The starting design is a 66-residue helical minibinder set against oligoribonuclease from Bacteria candidate phyla. All structures and effects described here are computed predictions, plausible but unverified by measurement.

Target sequence: MKAKFKPQRILWLDMEMTGLDPVEDFPIEVAMIVTDWGFTEIAHFEGAAHWCSKKMQARFDKNKSFWYGDGATAREQLIAQNKATKITKAQLERDILAFLDEYFDDTPILLAGNSIHQDRRFIDHWFKKFSKRLHYRMLDVSAWKVVFEGKYGKKFAKPEDHRALEDIRGSIQELQYYLKKVKS

Starting design: MTEEQFQALLEEAGLMVDLADPETQRLADEAAAMRDRIVANGGTPEERDRFVDAFFRVQVSWVFSQ

Modelled complex:
């Protein structure tokens, strides 16, 4: 008889990355929020790692339509953050694991967010120990978005902050919006 | 939905096994059958749309069974 997956808490996550390629691009900033199934914020985490400035700039240049358009302010903020932080990727991962140890037991963790499968690919590549803490099932708000926008004409007006923590709060609000519509 | 998002849903549907709620599992099995056809033969826009609806029903059922 196989154990059933019944998580009591949800790990919401968003990363700021230089692009969409989990091998070539860098995860710069990680934000997380822990909720229960009532979607009440229990805790949050923010962290960033230092990357080689020249390599990071090269990725911004390769993804220039976003980083020199809608993402220009975020790019400038991430560059300044990168210059200021001394935290290595390995230290960032240790900080993430310590946060998980405080709010989760040793059972697999439910990861959630918008387009969270993309973030998962970065986690699987860059953060091997973090990856091993996660259940293979995820809660991806993007499926809800496609249905509501495409079939029901309902659009959630998510604030455009381009900061990982505030983006997560928007994702939680987005799911709650859809859940209210399903109940009504 | 981007092609990357759609492919992620296809992969997720193949992993929805051993769910605690029987109705959620029944819905997940239906979505997995649609996934298998799309993976094997591609999918028309209509088939892809039906799969997204089926996967959405699993998500709703799963969330409300918690």
């Amino acid at each position: 008889m196989k154990a059933k997956f019944k998580p009591q808490r949800i790990l919401w996550l968003d990363m700021e990355m230089t692009g969409l390629d989990p091998v070539e691009d860098f995860p710069i900033e990680v934000a997380m929020i822990v909720t229960d199934w009532g979607f009440t914020e229990i805790a949050h985490f923010e962290g960033a790692a230092h990357w080689c400035s020249k390599k990071m700039q090269a990725r911004f240049d390769k993804n220039k339509s976003f980083w020199y358009g809608d993402g220009a302010t975020a790019r400038e903020q991430l560059i300044a953050q990168n210059k200021a932080t001394k935290i290595t990727k390995a230290q960032l991962e240790r900080d993430i694991l310590a946060f998980l140890d405080e709010y989760f037991d040793d059972t697999p963790i439910l990861l959630a967010g918008n387009s969270i499968h993309q973030d998962r690919r970065f986690i699987d590549h860059w953060f091997k120990k973090f990856s091993k803490r996660l259940h293979y099932r995820m809660l991806d708000v993007s499926a809800w978005k496609v249905v509501f926008e495409g079939k029901y004409g309902k659009k959630f007006a998510k604030p455009e902050d381009h900061r990982a923590l505030e983006d997560i709060r928007g994702s939680i609000q987005e799911l709650q919006y859809y859940l209210k519509k399903v109940k009504s | 939905m981007t092609e990357e998002q759609f492919q992620a849903l296809l992969e997720e549907a193949g992993l929805m096994v051993d769910l605690a709620d029987p109705e959620t599992q029944r819905l997940a099995d239906e979505a997995a059958a649609m996934r298998d056809r799309i993976v094997a033969n591609g999918g028309t826009p209509e088939e892809r749309d039906r799969f997204v609806d089926a996967f959405f029903r699993v998500q709703v059922s799963w969330v409300f069974s918690q």

Binder helix 1 lies along target H117, Y136 and A143, and the loop after it runs past target R137 and the lysines near the target's N-terminus. Helix 3 covers a largely hydrophobic target surface that includes W37, L139, W144, L179 and V182, while binder D49 and D53 form salt bridges with target K151. Each trial mutates the template, meaning the best design so far, which is initially the starting design.

Trial 1 is D18E, at a loop aspartate that forms a salt bridge with target K2. It yields a binder predicted to grip the target about as firmly as the template. The longer glutamate keeps the charge but only grazes target K2, K4 and F5, suggesting that the salt bridge contributes little. The template keeps D18.

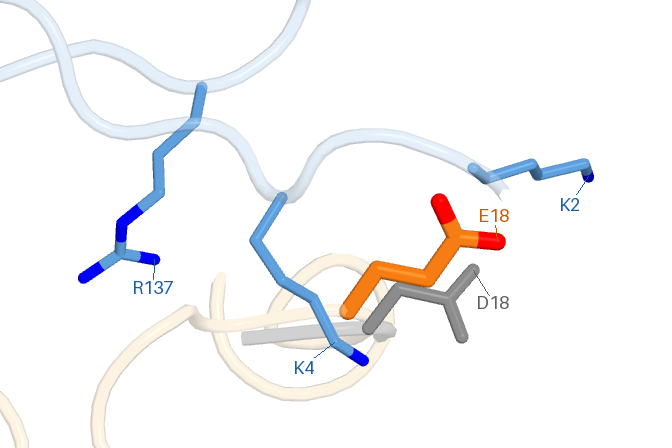
D18E beside target K2, K4 and R137, with the old side chain gray, the new one orange and target residues blue. These views use one predicted model apiece and draw its polar contacts as dashes; the text follows the consensus of the predictions, so the two can differ.

Trial 2 is F55Y, at a helix 3 phenylalanine that just brushes target A143. Swapping in tyrosine is expected to leave an about equally good binder. The new ring rests more fully against A143, but its hydroxyl gains no hydrogen bond to the target, which may be why little changes. F55 stays.

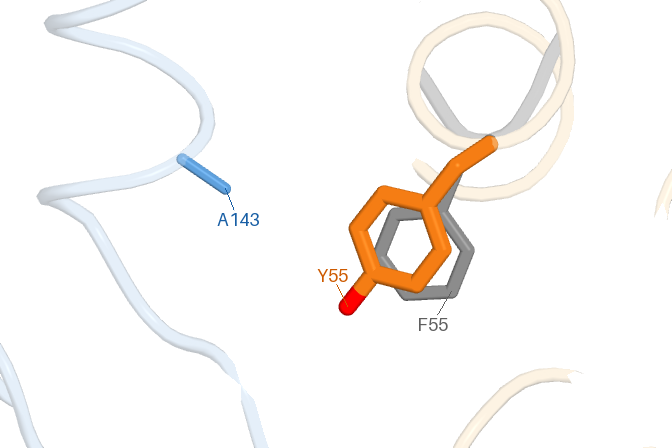
F55Y beside target A143.

Trial 3 is W62V, at a helix 3 tryptophan lying against target W37, L110 and L139. Against the template, the prediction comes out worse. The variant cannot be placed reliably, so its contacts are unknown. A small, branched valine probably cannot cover the hydrophobic patch that the indole spans, and it is also less suited to a helix. W62 stays.

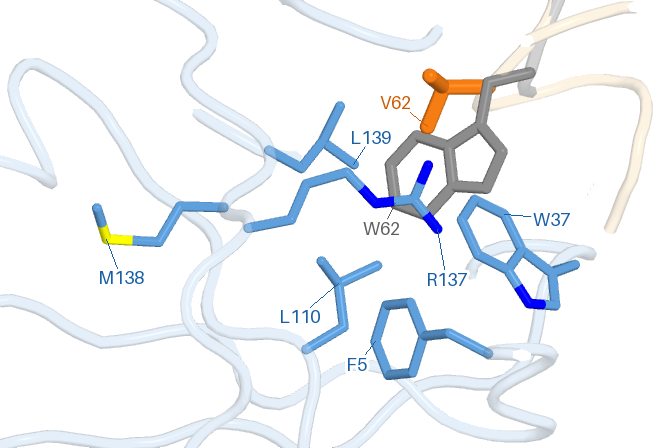
W62V among target F5, W37, L110, R137, M138 and L139.

Trial 4 is D53P, at a helix 3 aspartate that pairs with target K151. This variant is predicted to bind far less tightly than the template, and no dependable binding arrangement emerges. Proline removes both the charge and a backbone hydrogen-bond donor, so it may distort helix 3 as well as break the salt bridge. The trial cannot separate those effects. D53 stays.

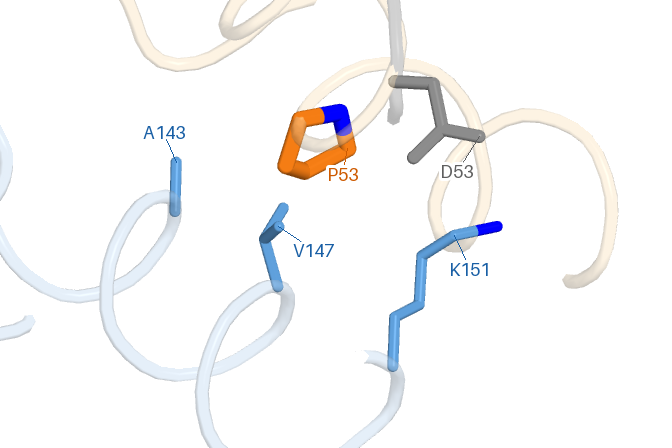
D53P near target A143, V147 and K151, with the variant laid onto the earlier design's pose.

Trial 5 is A8Y, at a helix 1 alanine touching target H117. The A8Y variant is expected to bind much more strongly. The tyrosine hydrogen-bonds to target D140 and lies against S142, A143 and V146, so it probably fills space that alanine leaves empty while adding a polar anchor. Binder M1 also gains a backbone hydrogen bond with target G150, and binder L9 reaches target V146, although binder L15 and D53 lose some packing. A8Y enters the template.

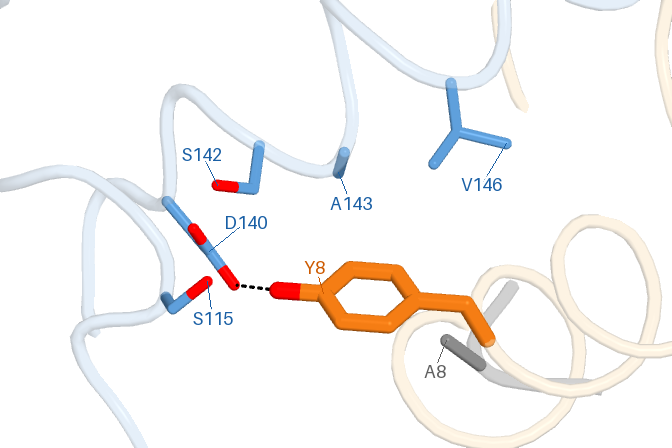
A8Y with target S115, D140, S142, A143 and V146, with the old binder laid onto the new pose.

Trial 6 is M1Q. The binder's first residue rests on target V146 and G150, with a backbone hydrogen bond to the latter. The mutation yields a binder predicted to grip far less firmly than the template. Glutamine finds no lasting contact, and binder Y8 trades its packing on target S142, A143 and V146 for H117. The nonpolar methionine may therefore help seat this end of helix 1. M1 stays.

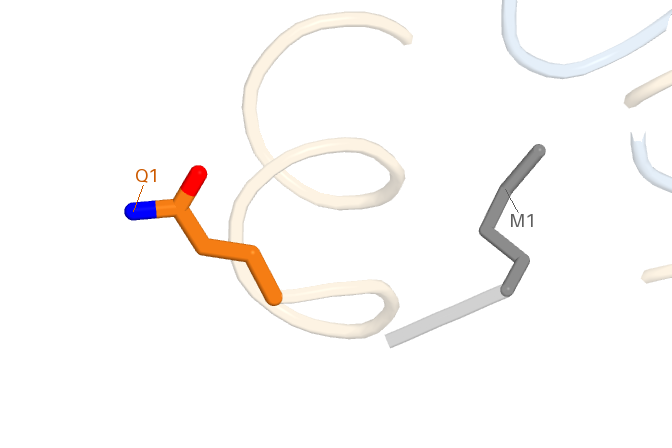
M1Q, with the old binder laid onto the new pose and no target residue near enough to draw.

Trial 7 is Q5F/W62K. In the template, Q5 on helix 1 touches target V146, and W62 lies against target L110, R137 and L139. Swapping in the pair is predicted to leave a much weaker binder, with no reliable placement. Lysine would bring a positive charge beside two leucines and an arginine, and trial 3 already suggests that the tryptophan matters. Even so, Q5F is not tested alone and may share the blame. Neither mutation is kept.

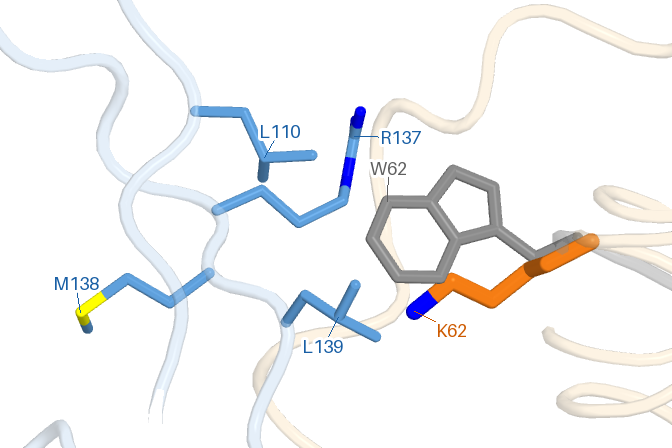
W62K near target L110, R137, M138 and L139, with the variant laid onto the earlier design's pose.

Trial 8 is V63M, at a helix 3 valine in contact with target W144 and L179. Against the template, the computed result is roughly equivalent. Methionine keeps both partners and reaches target W37, while binder F64 loses its contact with target L179. The gain and loss may cancel. V63 stays.

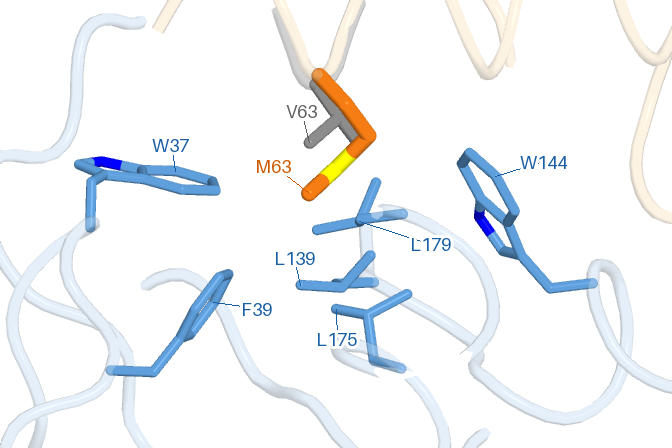
V63M among target W37, F39, L139, W144, L175 and L179.

Trial 9 is M1F, again at the methionine that sits on target V146 and G150. This variant is predicted to bind far less tightly than the template. Phenylalanine touches target V146, G150 and K151 but lacks the backbone hydrogen bond, and binder Y8 loses contact with V146. Both the polar and the aromatic replacement forfeit these same interactions, suggesting that methionine's slender, flexible shape matters along with its hydrophobicity. M1 stays.

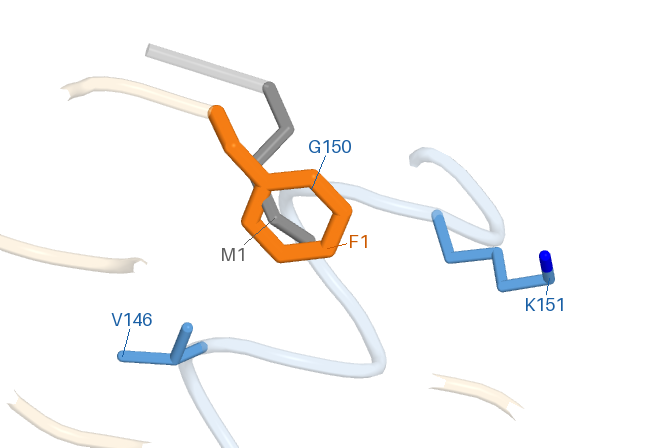
M1F beside target V146, G150 and K151.

Trial 10 is L19F, at a loop leucine leaning on target R137. The L19F variant is expected to bind more strongly. Phenylalanine keeps the same partner, and an aromatic face may suit arginine's flat, positively charged group better than leucine does. The contacts alone do not establish this, and backbone hydrogen bonds are lost from binder V17 to target Y136 and from binder S65 to target K6. L19F joins A8Y in the template.

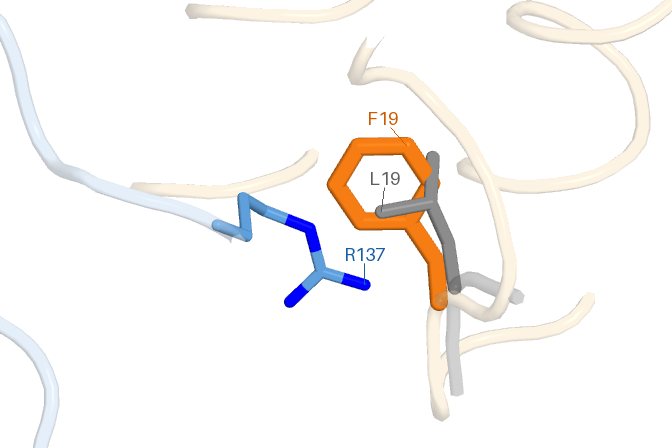
L19F beside target R137.

Trial 11 is Y8W/V63L. Binder Y8 hydrogen-bonds to target D140 and touches S142, A143 and V146, while binder V63 now contacts target W37, W144 and L179. The pair yields a binder predicted to grip less firmly than the template. Tryptophan touches D140 without the hydrogen bond and loses V146, while leucine keeps valine's partners and adds target L139. Loss of the tyrosine hydroxyl is a plausible cause, though neither mutation is isolated. Both are dropped.

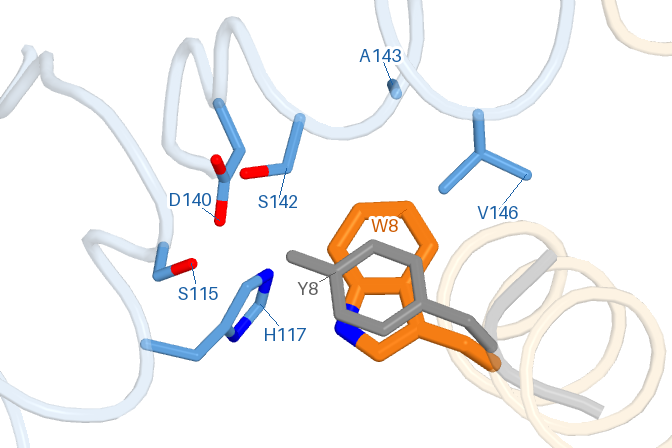
Y8W among target S115, H117, D140, S142, A143 and V146.

Trial 12 is Y8W/E12Q. Binder Y8 is bonded to target D140 as before. Its helix 1 neighbor E12 hydrogen-bonds to target H117, touches A143 and sits near the like-charged D140. Swapping in both mutations is predicted to leave a weaker binder. Glutamine keeps the H117 bond and removes the close pairing of negative charges. Tryptophan retains V146 this time but again lacks the D140 bond. That shared loss points toward a preference for tyrosine, without proving it. The template is unchanged.

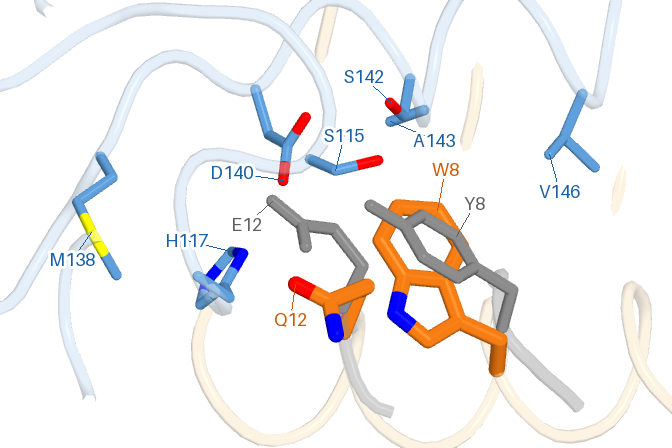
Y8W/E12Q with target S115, H117, M138, D140, S142, A143 and V146.

Trial 13 is V17G/A20L, both in the loop. Binder V17 touches target Y136 and makes a backbone hydrogen bond to R137, while binder A20 touches target K4. Against the template, the prediction comes out better. Glycine makes only glancing contact, but leucine reaches both K4 and K6 of the target. Binder M16 gains a backbone bond to target R137 and binder L15 meets target H117, while binder D18 loses a hydrogen bond to target Y136. Leucine may cover the lysines' nonpolar stems while glycine lets the loop settle, but credit cannot be divided. Both enter the template.

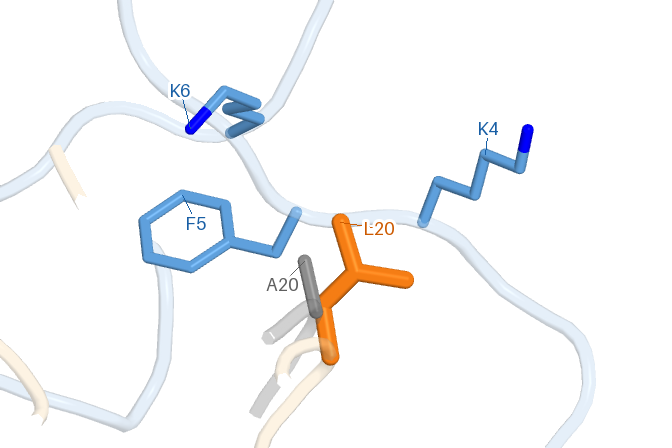
A20L beside target K4, F5 and K6.

Trial 14 is L9F/F56V. Binder L9 on helix 1 contacts target A143, V146 and V147, and binder F56 on helix 3 nestles among target W144, V147, F148 and V182. This variant is predicted to bind far less tightly than the template, and its pose shifts. V56 no longer reaches F148 or V182, and F9 lies against target D140 and A143. Helix 1 gains contacts with target H117 and R121 as binder M1 leaves target G150. Crowding at position 9, a gap at position 56, or both may be responsible. Neither mutation is kept.

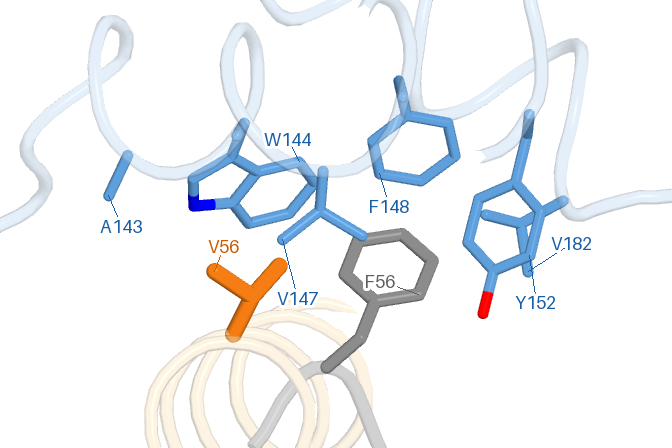
F56V among target A143, W144, V147, F148, Y152 and V182.

Trial 15 is Q5L/Q66I. Binder Q5 touches target V146, and the binder's C-terminal Q66 touches target W37. The double variant is expected to bind much less strongly. Both new residues keep those partners, and isoleucine adds target F5 and P7. Elsewhere, binder L9, E12 and L20 lose contact with target A143, D140 and K6, respectively. The added hydrophobic contact may disturb the wider fit, but the contacts do not clearly explain so large a drop. Both glutamines stay.

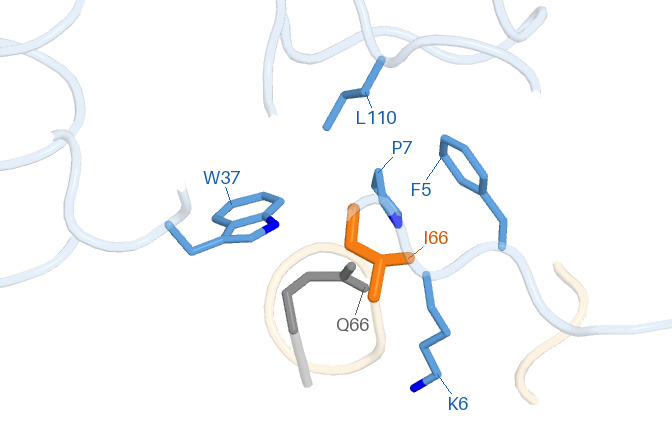
Q66I near target F5, K6, P7, W37 and L110.

Trial 16 is F19P, at the loop phenylalanine resting on target R137. It yields a binder predicted to grip less firmly than the template. Proline only skims target A3, K4 and F5. Binder M16 and D18 lose their backbone hydrogen bonds to R137, and binder L20 exchanges target K6 for R137. Proline probably reshapes the loop as well as removing the aromatic contact. F19 stays.

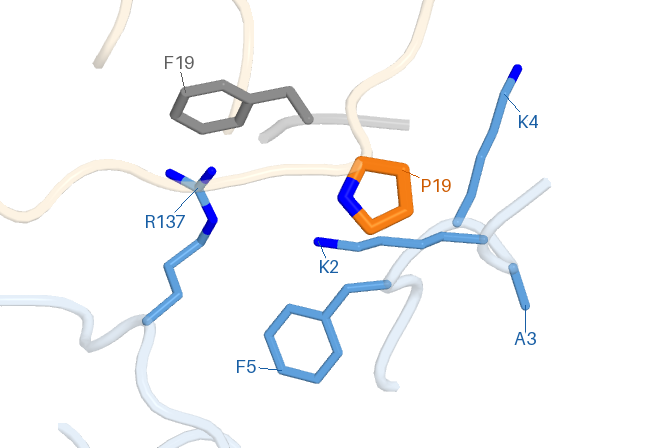
F19P near target K2, A3, K4, F5 and R137.

Trial 17 is D18I, at the loop aspartate that now makes backbone hydrogen bonds to target Y136 and R137. Swapping in isoleucine is expected to leave an about equally good binder. Both bonds persist. Together with D18E, this suggests that the side chain and its charge matter little here. D18 stays.

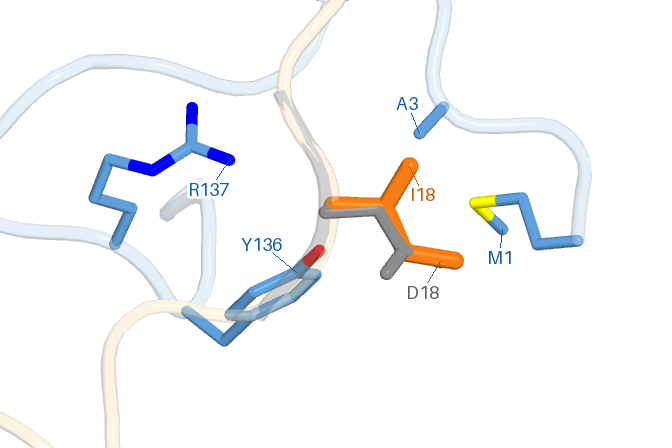
D18I near the target's M1, A3, Y136 and R137.

The best design of the series is A8Y/V17G/L19F/A20L. It is predicted to bind far better than the starting design, and its interface is modelled with confidence.

Final design: MTEEQFQYLLEEAGLMGDFLDPETQRLADEAAAMRDRIVANGGTPEERDRFVDAFFRVQVSWVFSQ

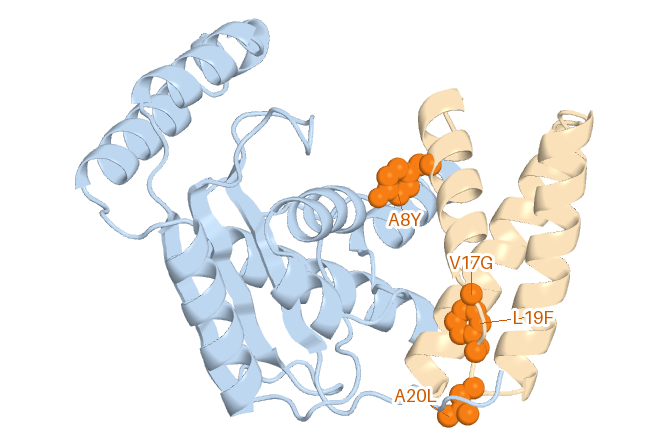
The whole final complex, with the target pale blue, the binder pale orange and the side chains that differ from the start as orange spheres.

For this target, the predictions favor a binder held through both helices and the loop after helix 1. At the helix 1 end, they favor a flexible methionine at position 1, seated on target V146 and G150, and a tyrosine at position 8 that covers target S142, A143 and V146 while hydrogen-bonding to D140. In the loop, they favor phenylalanine at position 19 against target R137 and a backbone able to bond to that arginine. Glycine at 17 and leucine at 20 are favored as a pair.

On helix 3, the predictions favor a broad tryptophan at position 62 over target L110 and L139, and aspartate over proline at 53, opposite target K151. Phenylalanine at 56 beside target W144, together with leucine at 9 on helix 1, also appears to carry the interface, though the two are only tested jointly. Binder position 18 tolerates quite different side chains, and F55Y and V63M make little predicted difference.

The predictions disfavor proline at 19 or 53, glutamine or phenylalanine at 1, and valine at 62. They also disfavor both combinations containing Y8W and both that make position 5 hydrophobic, one of which also puts lysine at 62. Added bulk or hydrophobicity does not reliably improve predicted binding, and it seems to pay only where the side chain suits its partner and leaves the main anchors in place.